# Substitutions in a minibinder against holo-[acyl-carrier-protein] synthase

The binder covers a face of bacterial holo-[acyl-carrier-protein] synthase made mostly of β-strands, along with the enzyme's N-terminal tail. Hydrophobic side chains lie among polar and charged ones on this surface, and the 86-residue minibinder meets them mainly with its third and fourth helices.

Target sequence: MSNIHGIGVDQVNLNRVRKILKKSKSKFEARCFTNHEIEYANKFNDPAKRLGARFAAKEAVMKSLGKGWRELKWKEIEITGGGKPTVNLYGNASELAEINKIGTIHVSLSHENETAIAFVVSEVA

Starting binder: MSRRRRARGGAHTLEEIVYDLVGDPRLARRALRNAWRIFRELRSDELKERAIRGFLSSLSELYGLMSREELAEAYRRAVEELRRRR

Here is the predicted structure of the unmutated complex.
């Protein structure tokens, strides 16, 4: 029935994320995250865990989708939800997904110690 | 070094395979548990097998902890484990 378009995995060092948030918080957040993502992460004592996981997820989404996706703005790929995260695409990312017949984009997020890992499977529509 | 630790010729669970790839037992357990939620949503055993292979291949690329020969054997064992869990 459905088919797999692509698969992506990425990881991020959470200590590096914390350092970036201390040094260049506004710039990093404005470049990489939607307001919804920032607001969600700020509900937790250590926002770097959620922001780091979402950063890894956006990278994994782009890897799973292939060439041309690396030119997209980070904010056009939004990761929402806590227990069962979902991927929302906007702007050029949404348009490209329609053109390439991308269906469901599955995402899982994990973090432990100083590492966040994201795993993505994109399906053909 | 023990055979079990070196993963020679024995049966590996998916968790043990992921541990060998990422080098952190708690992270491996969490990552596999959360990835399994995706595997369950795929409609066929063929798609689950492709997803598991892609997951393992991607982890190997990120961490670089296995040779290509070891990874090929890990794929075979991972598919066997998936089939047993059905």

All structures and outcomes here come from computation, not from experiment. Each design is built on and compared with the baseline, the best design so far. Residues belong to the binder unless marked as the target's.

## Design 1: Phe55Met

Phe55, in helix 4, packs against target Phe119. Is Phe55Met likely to improve, impair or maintain binding?

Prediction: It likely impairs binding severely. No reliable bound arrangement emerges, suggesting that flexible methionine cannot replace the ring facing target Phe119.

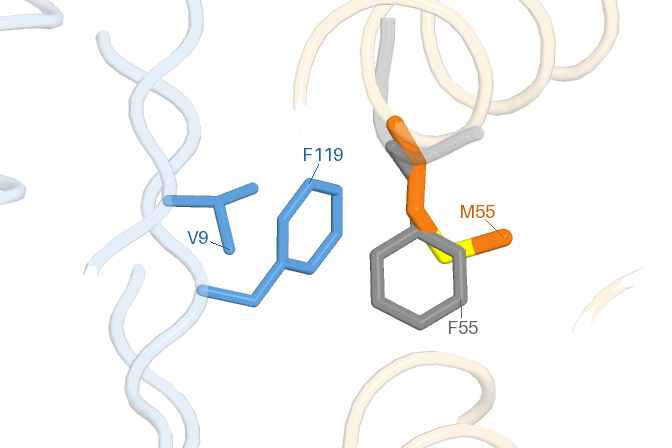
Phe55Met beside target Val9 and Phe119, with the old side chain gray, the new one orange and target residues blue. In every panel, a dashed line is a polar contact in that particular model; a bond that most other predictions lack is treated as absent in the text.

## Design 2: Leu47Ala

Leu47, in helix 4, rests on target Asn3 and Ile4. Does the Leu47Ala variant bind more tightly than the baseline?

Prediction: Yes, it is expected to bind more tightly, and it becomes the baseline. Ala47 touches only target Ile4, while Arg50 trades its hydrogen bond to target Asn3 for one to that isoleucine's backbone. A smaller side chain may let the tail settle more comfortably.

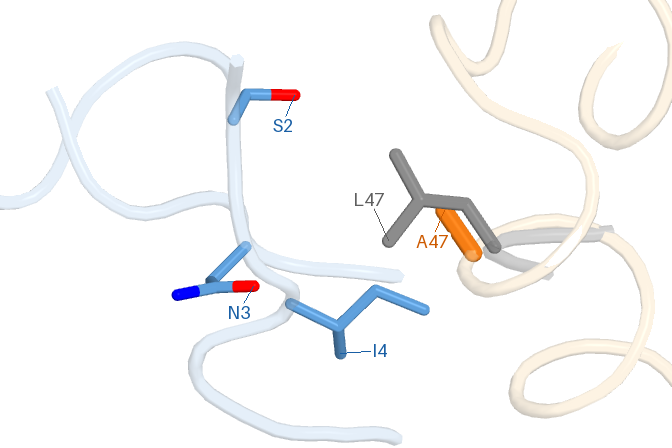
Leu47Ala with target Ser2, Asn3 and Ile4.

## Design 3: Ile52Leu

Ile52, in helix 4, makes no lasting contact with the target. Should Ile52Leu bind worse than the baseline?

Prediction: No, it should bind better, and it is carried forward. Leu52 makes no lasting contact either, so the interface offers no explanation. Leucine's greater preference for helices may help the binder hold its shape.

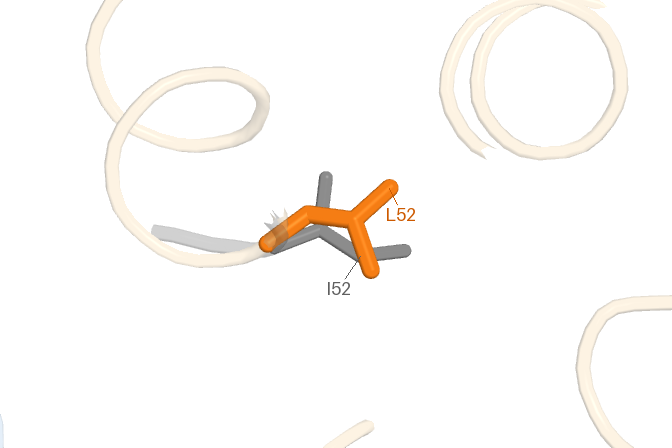
Ile52Leu, with no target residue near enough to draw.

## Design 4: Arg43Lys

Arg43, in the loop between helices 3 and 4, leans on target Asn3. What is the likely effect of Arg43Lys?

Prediction: Binding is likely maintained, and the baseline stays. Lysine keeps the charge but loses the contact, which apparently contributes little.

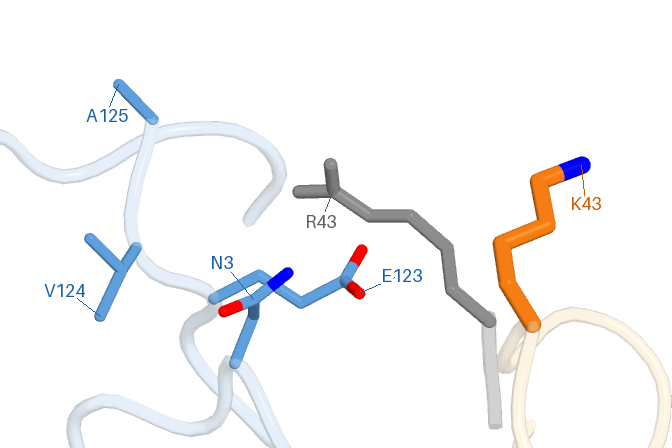
Arg43Lys with target Asn3, Glu123, Val124 and Ala125.

## Design 5: Asp24Val, Ser44Asp and Ala51Val

Loop residue Asp24 hydrogen-bonds to target Asn113, and Ser44, in another loop, grazes target Met1. Ala51, in helix 4, lightly touches target Ile7, Phe119 and Val121. Do Asp24Val, Ser44Asp and Ala51Val together tighten binding?

Prediction: No, modelled binding is far weaker, and the design is dropped. Val24 loses the hydrogen bond, Asp44 still grazes target Met1, and Val51 presses on target Ile4 and Val121. Ala31 and Leu32 gain contact with target Phe119 as Ile38 loses it, and Asn34 and Leu42 also lose contacts. Val51 may wedge the helices out of position, but no substitution can be blamed alone.

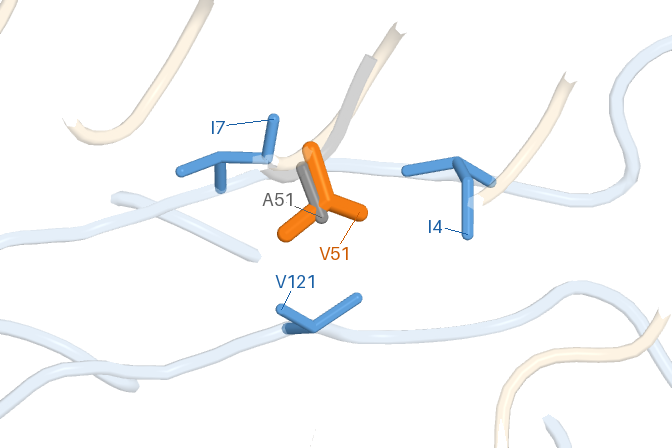
Ala51Val with target Ile4, Ile7 and Val121.

## Design 6: Arg50Glu

Arg50, in helix 4, lies against target Ile4. Should reversing its charge with Arg50Glu weaken binding?

Prediction: No, binding should be about the same, so the baseline stays. Glu50 still packs on target Ile4 and adds a hydrogen bond to target Ser2. Both side chains have a hydrocarbon stem, which may matter more here than charge.

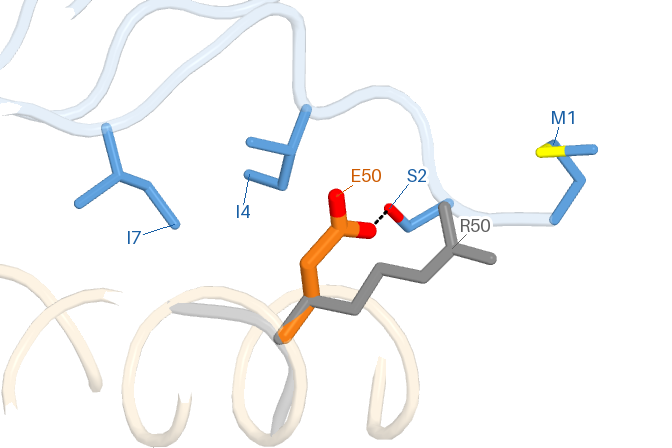
Arg50Glu with target Met1, Ser2, Ile4 and Ile7.

## Design 7: Met66Asp

Met66, in a loop after helix 4, has no consistent target contact. Does Met66Asp improve, impair or maintain binding?

Prediction: It likely impairs binding and is set aside. Asp66 also stays clear of the target, so contacts do not explain the loss. A charge in place of a hydrophobic side chain may disturb the binder's own packing.

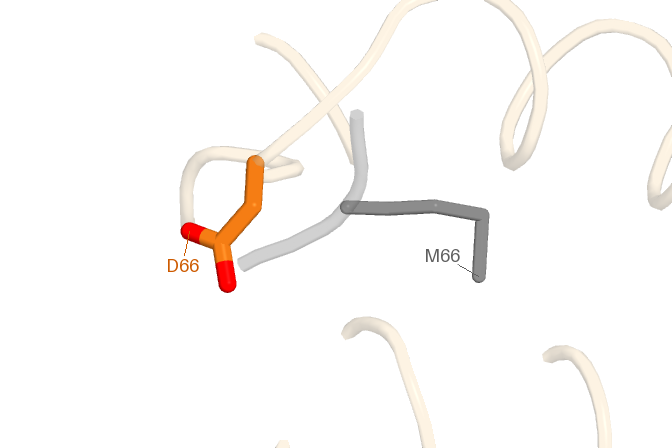
Met66Asp, with the old binder laid onto the new pose and no target residue near enough to draw.

## Design 8: Phe55Leu

The baseline's Phe55 still sits against target Phe119. Does the Phe55Leu variant hold the target more tightly?

Prediction: No, computed binding is weaker, and phenylalanine stays. Leu55 does reach target Phe119, and the setback is smaller than with methionine. Both results suggest that a broad aromatic ring fits here better than an aliphatic chain.

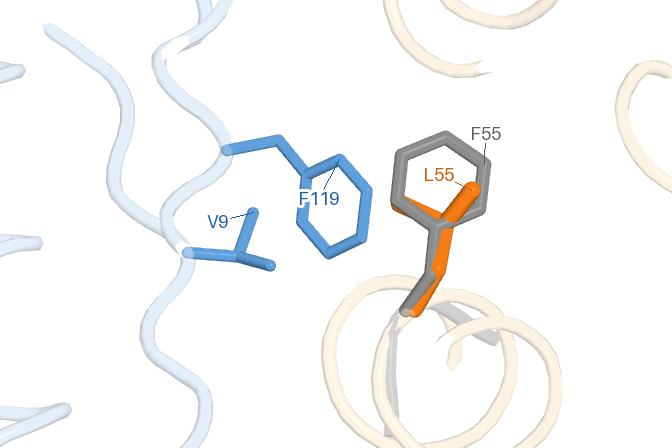
Phe55Leu with target Val9 and Phe119.

## Design 9: Arg43Glu

Arg43 touches target Asn3 from its loop. Should we expect Arg43Glu to bind worse than the baseline?

Prediction: No, it should bind about as well, and the baseline is unchanged. Like lysine, glutamate has no lasting target contact. Neither the contact nor the sign of the charge seems important here.

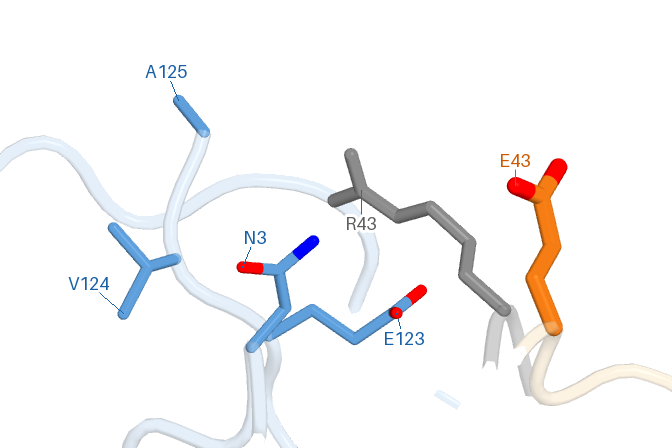
Arg43Glu with target Asn3, Glu123, Val124 and Ala125.

## Design 10: Leu42Gly

Leu42, in the same loop, packs against target Ile4 and Glu123. How is Leu42Gly likely to affect binding?

Prediction: It likely impairs binding greatly and is discarded. The binder has no dependable placement on the target. Glycine removes the side chain and loosens the backbone, probably costing the loop an anchor.

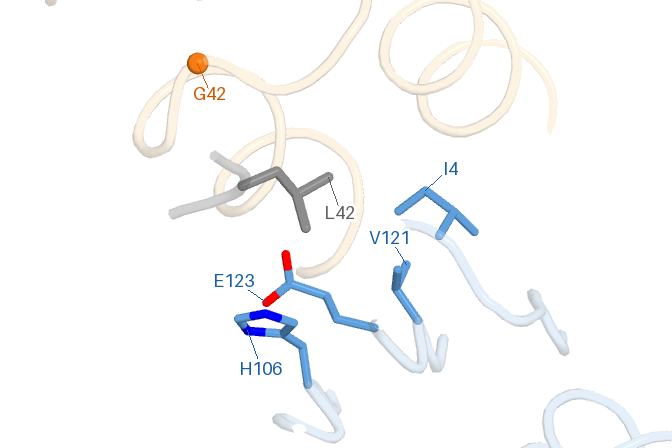
Leu42Gly laid onto the earlier design's pose, with target Ile4, His106, Val121 and Glu123.

## Design 11: Asn34Tyr

Asn34, in helix 3, hydrogen-bonds to target Ser110 and the backbone of target Leu109. Is binding tighter with Asn34Tyr?

Prediction: No, it is predicted to be much weaker, and asparagine stays. Tyr34 rests on target Ser110 and makes neither hydrogen bond. Its ring is probably too bulky for a place where the helix runs close to the strand.

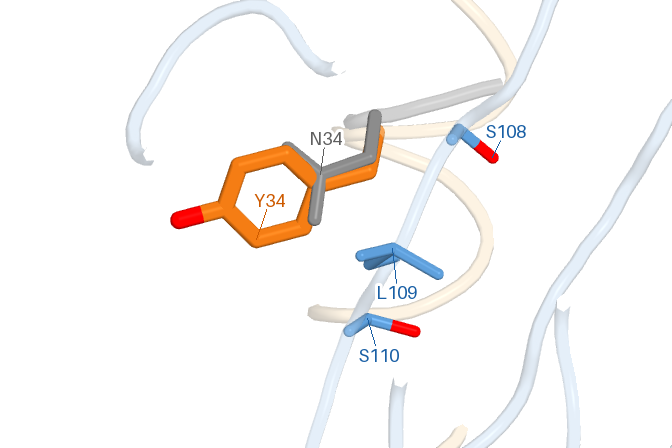
Asn34Tyr with target Ser108, Leu109 and Ser110.

## Design 12: Ala31Trp, Arg50Glu and Ser58Gly

Ala31, in helix 3, only brushes target Ser110 and Ile117. In helix 4, Arg50 packs on target Ile4 and Ser58 on target Val9. Should Ala31Trp, Arg50Glu and Ser58Gly together weaken binding?

Prediction: No, the design should bind better, and all three substitutions enter the baseline. Trp31 spreads over target Val9, Asp10, Ile117 and Ala118, Glu50 keeps target Ile4, and Gly58 just skims target Val9. Arg30 and Asn34 gain contacts, while Leu27, Glu41 and Leu62 each lose one.

Tryptophan may cover an underused hydrophobic patch, with glycine making room. Arg50Glu alone changes little, which points toward the other two, but their contributions cannot be separated.

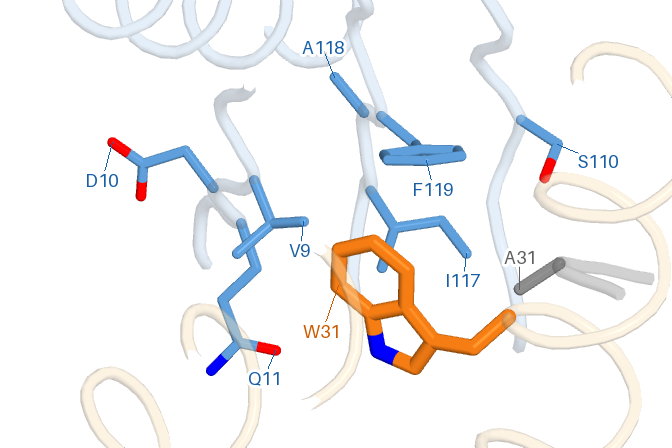
Ala31Trp with target Val9, Asp10, Gln11, Ser110, Ile117, Ala118 and Phe119.

## Design 13: Glu41Lys, Leu42Met and Leu59Asp

Glu41, in helix 3, grazes target Lys84 and His106, and Leu42 packs on target Ile4 and Glu123. Leu59, in helix 4, brushes target Val9. Do Glu41Lys, Leu42Met and Leu59Asp improve, impair or maintain binding?

Prediction: They likely impair it severely, and none is kept. No trustworthy complex emerges. Lys41 could repel target Lys84, Met42 could fit poorly, or Asp59 could put a charge in hydrophobic surroundings; this design cannot tell these apart.

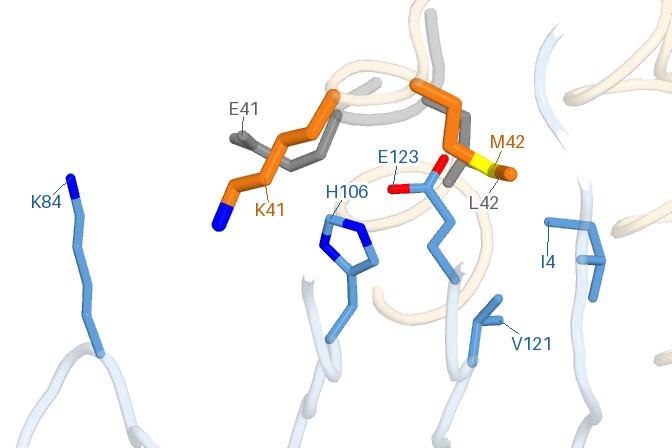
Leu42Met and Glu41Lys with target Ile4, Lys84, His106, Val121 and Glu123.

## Design 14: Arg26Lys, Asn34Leu and Leu59Val

Arg26, in helix 3, forms a salt bridge with target Glu112. Asn34 now hydrogen-bonds to target Ser108 and Ser110 and touches target Ile117, while Leu59 brushes target Val9. Do Arg26Lys, Asn34Leu and Leu59Val tighten binding?

Prediction: No, modelled binding is essentially unchanged, and the baseline stays. Lys26 touches target Glu112 without the salt bridge, and Val59 still brushes target Val9. Leu34 loses the bond to target Ser110 but keeps the backbone hydrogen bond with target Ser108, and packs on target Ser108, Leu109, Ile117 and Ala118. Extra packing may offset the lost polar bonds. That would fit bulk being tyrosine's problem, although the other substitutions and the newer baseline blur the comparison.

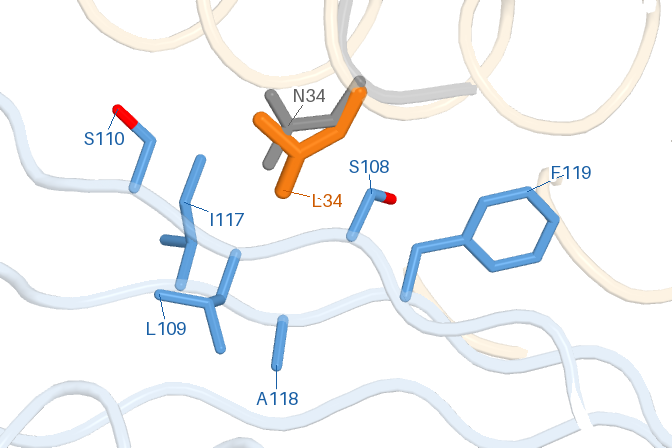
Asn34Leu with target Ser108, Leu109, Ser110, Ile117, Ala118 and Phe119.

## Design 15: Leu62Lys

Leu62, in helix 4, lies against target Asp10 and Gln11. Should the Leu62Lys variant bind worse than the baseline?

Prediction: No, it should bind about the same, and leucine stays. Lys62 keeps both contacts and forms a salt bridge with target Asp10, but it also approaches target Lys63. Attraction and repulsion may cancel.

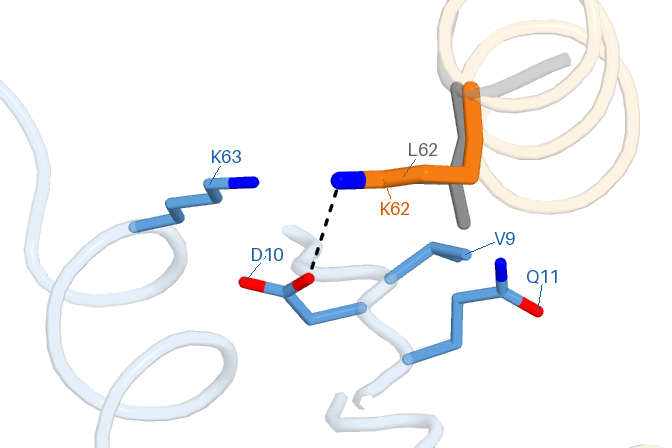
Leu62Lys with target Val9, Asp10, Gln11 and Lys63.

## Design 16: Leu42Tyr

Leu42 meets target Ile4 and Glu123. Is Leu42Tyr likely to improve, impair or maintain binding?

Prediction: It likely impairs binding sharply and is not adopted. The binder finds no convincing position on the target. Since glycine also fares badly, this spot seems to need a side chain of leucine's size and shape.

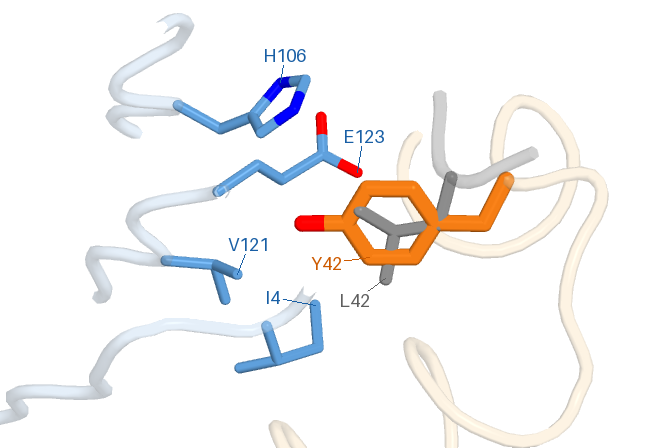
Leu42Tyr laid onto the earlier design's pose, with target Ile4, His106, Val121 and Glu123.

## The best design overall

Design 12 is the best, carrying Ala31Trp, Leu47Ala, Arg50Glu, Ile52Leu and Ser58Gly. It is predicted to bind far better than the starting design, with a confidently modelled interface.

Final binder: MSRRRRARGGAHTLEEIVYDLVGDPRLARRWLRNAWRIFRELRSDEAKEEALRGFLSGLSELYGLMSREELAEAYRRAVEELRRRR

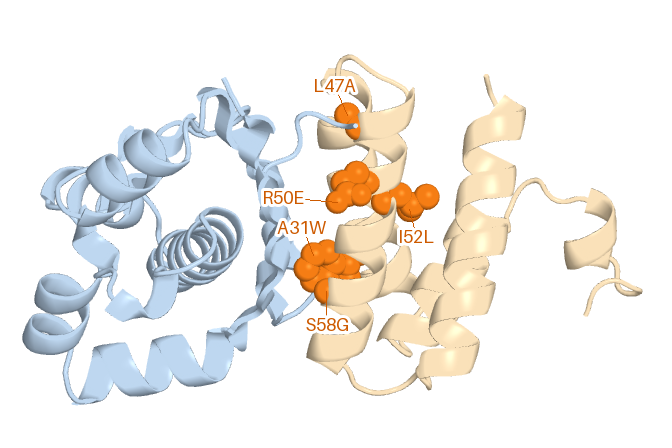
The final complex, with the target pale blue, the binder pale orange and the side chains that differ from the start as orange spheres.

## What this target wants from a binder

The predictions favor a hydrophobic center around target Phe119, with aromatic Phe55 joined by Ala35, Ile38 and Phe39, the last three never varied. Beside it, they favor Trp31 over target Val9 and Ile117, in the company of Gly58. Toward the target's tail, they favor Leu42 and a small side chain at 47. Leucine is also preferred at 52, away from the interface.

Position 34 appears to need a modest side chain against target Ser108 to Ser110, either asparagine or possibly leucine. Arg26 and Arg30 pair with target Glu112, though the first salt bridge may be dispensable. Positions 43 and 50 accept either charge, and 62 accepts lysine.

The predictions argue against methionine or leucine at 55, glycine or tyrosine at 42, tyrosine at 34 and aspartate at 66.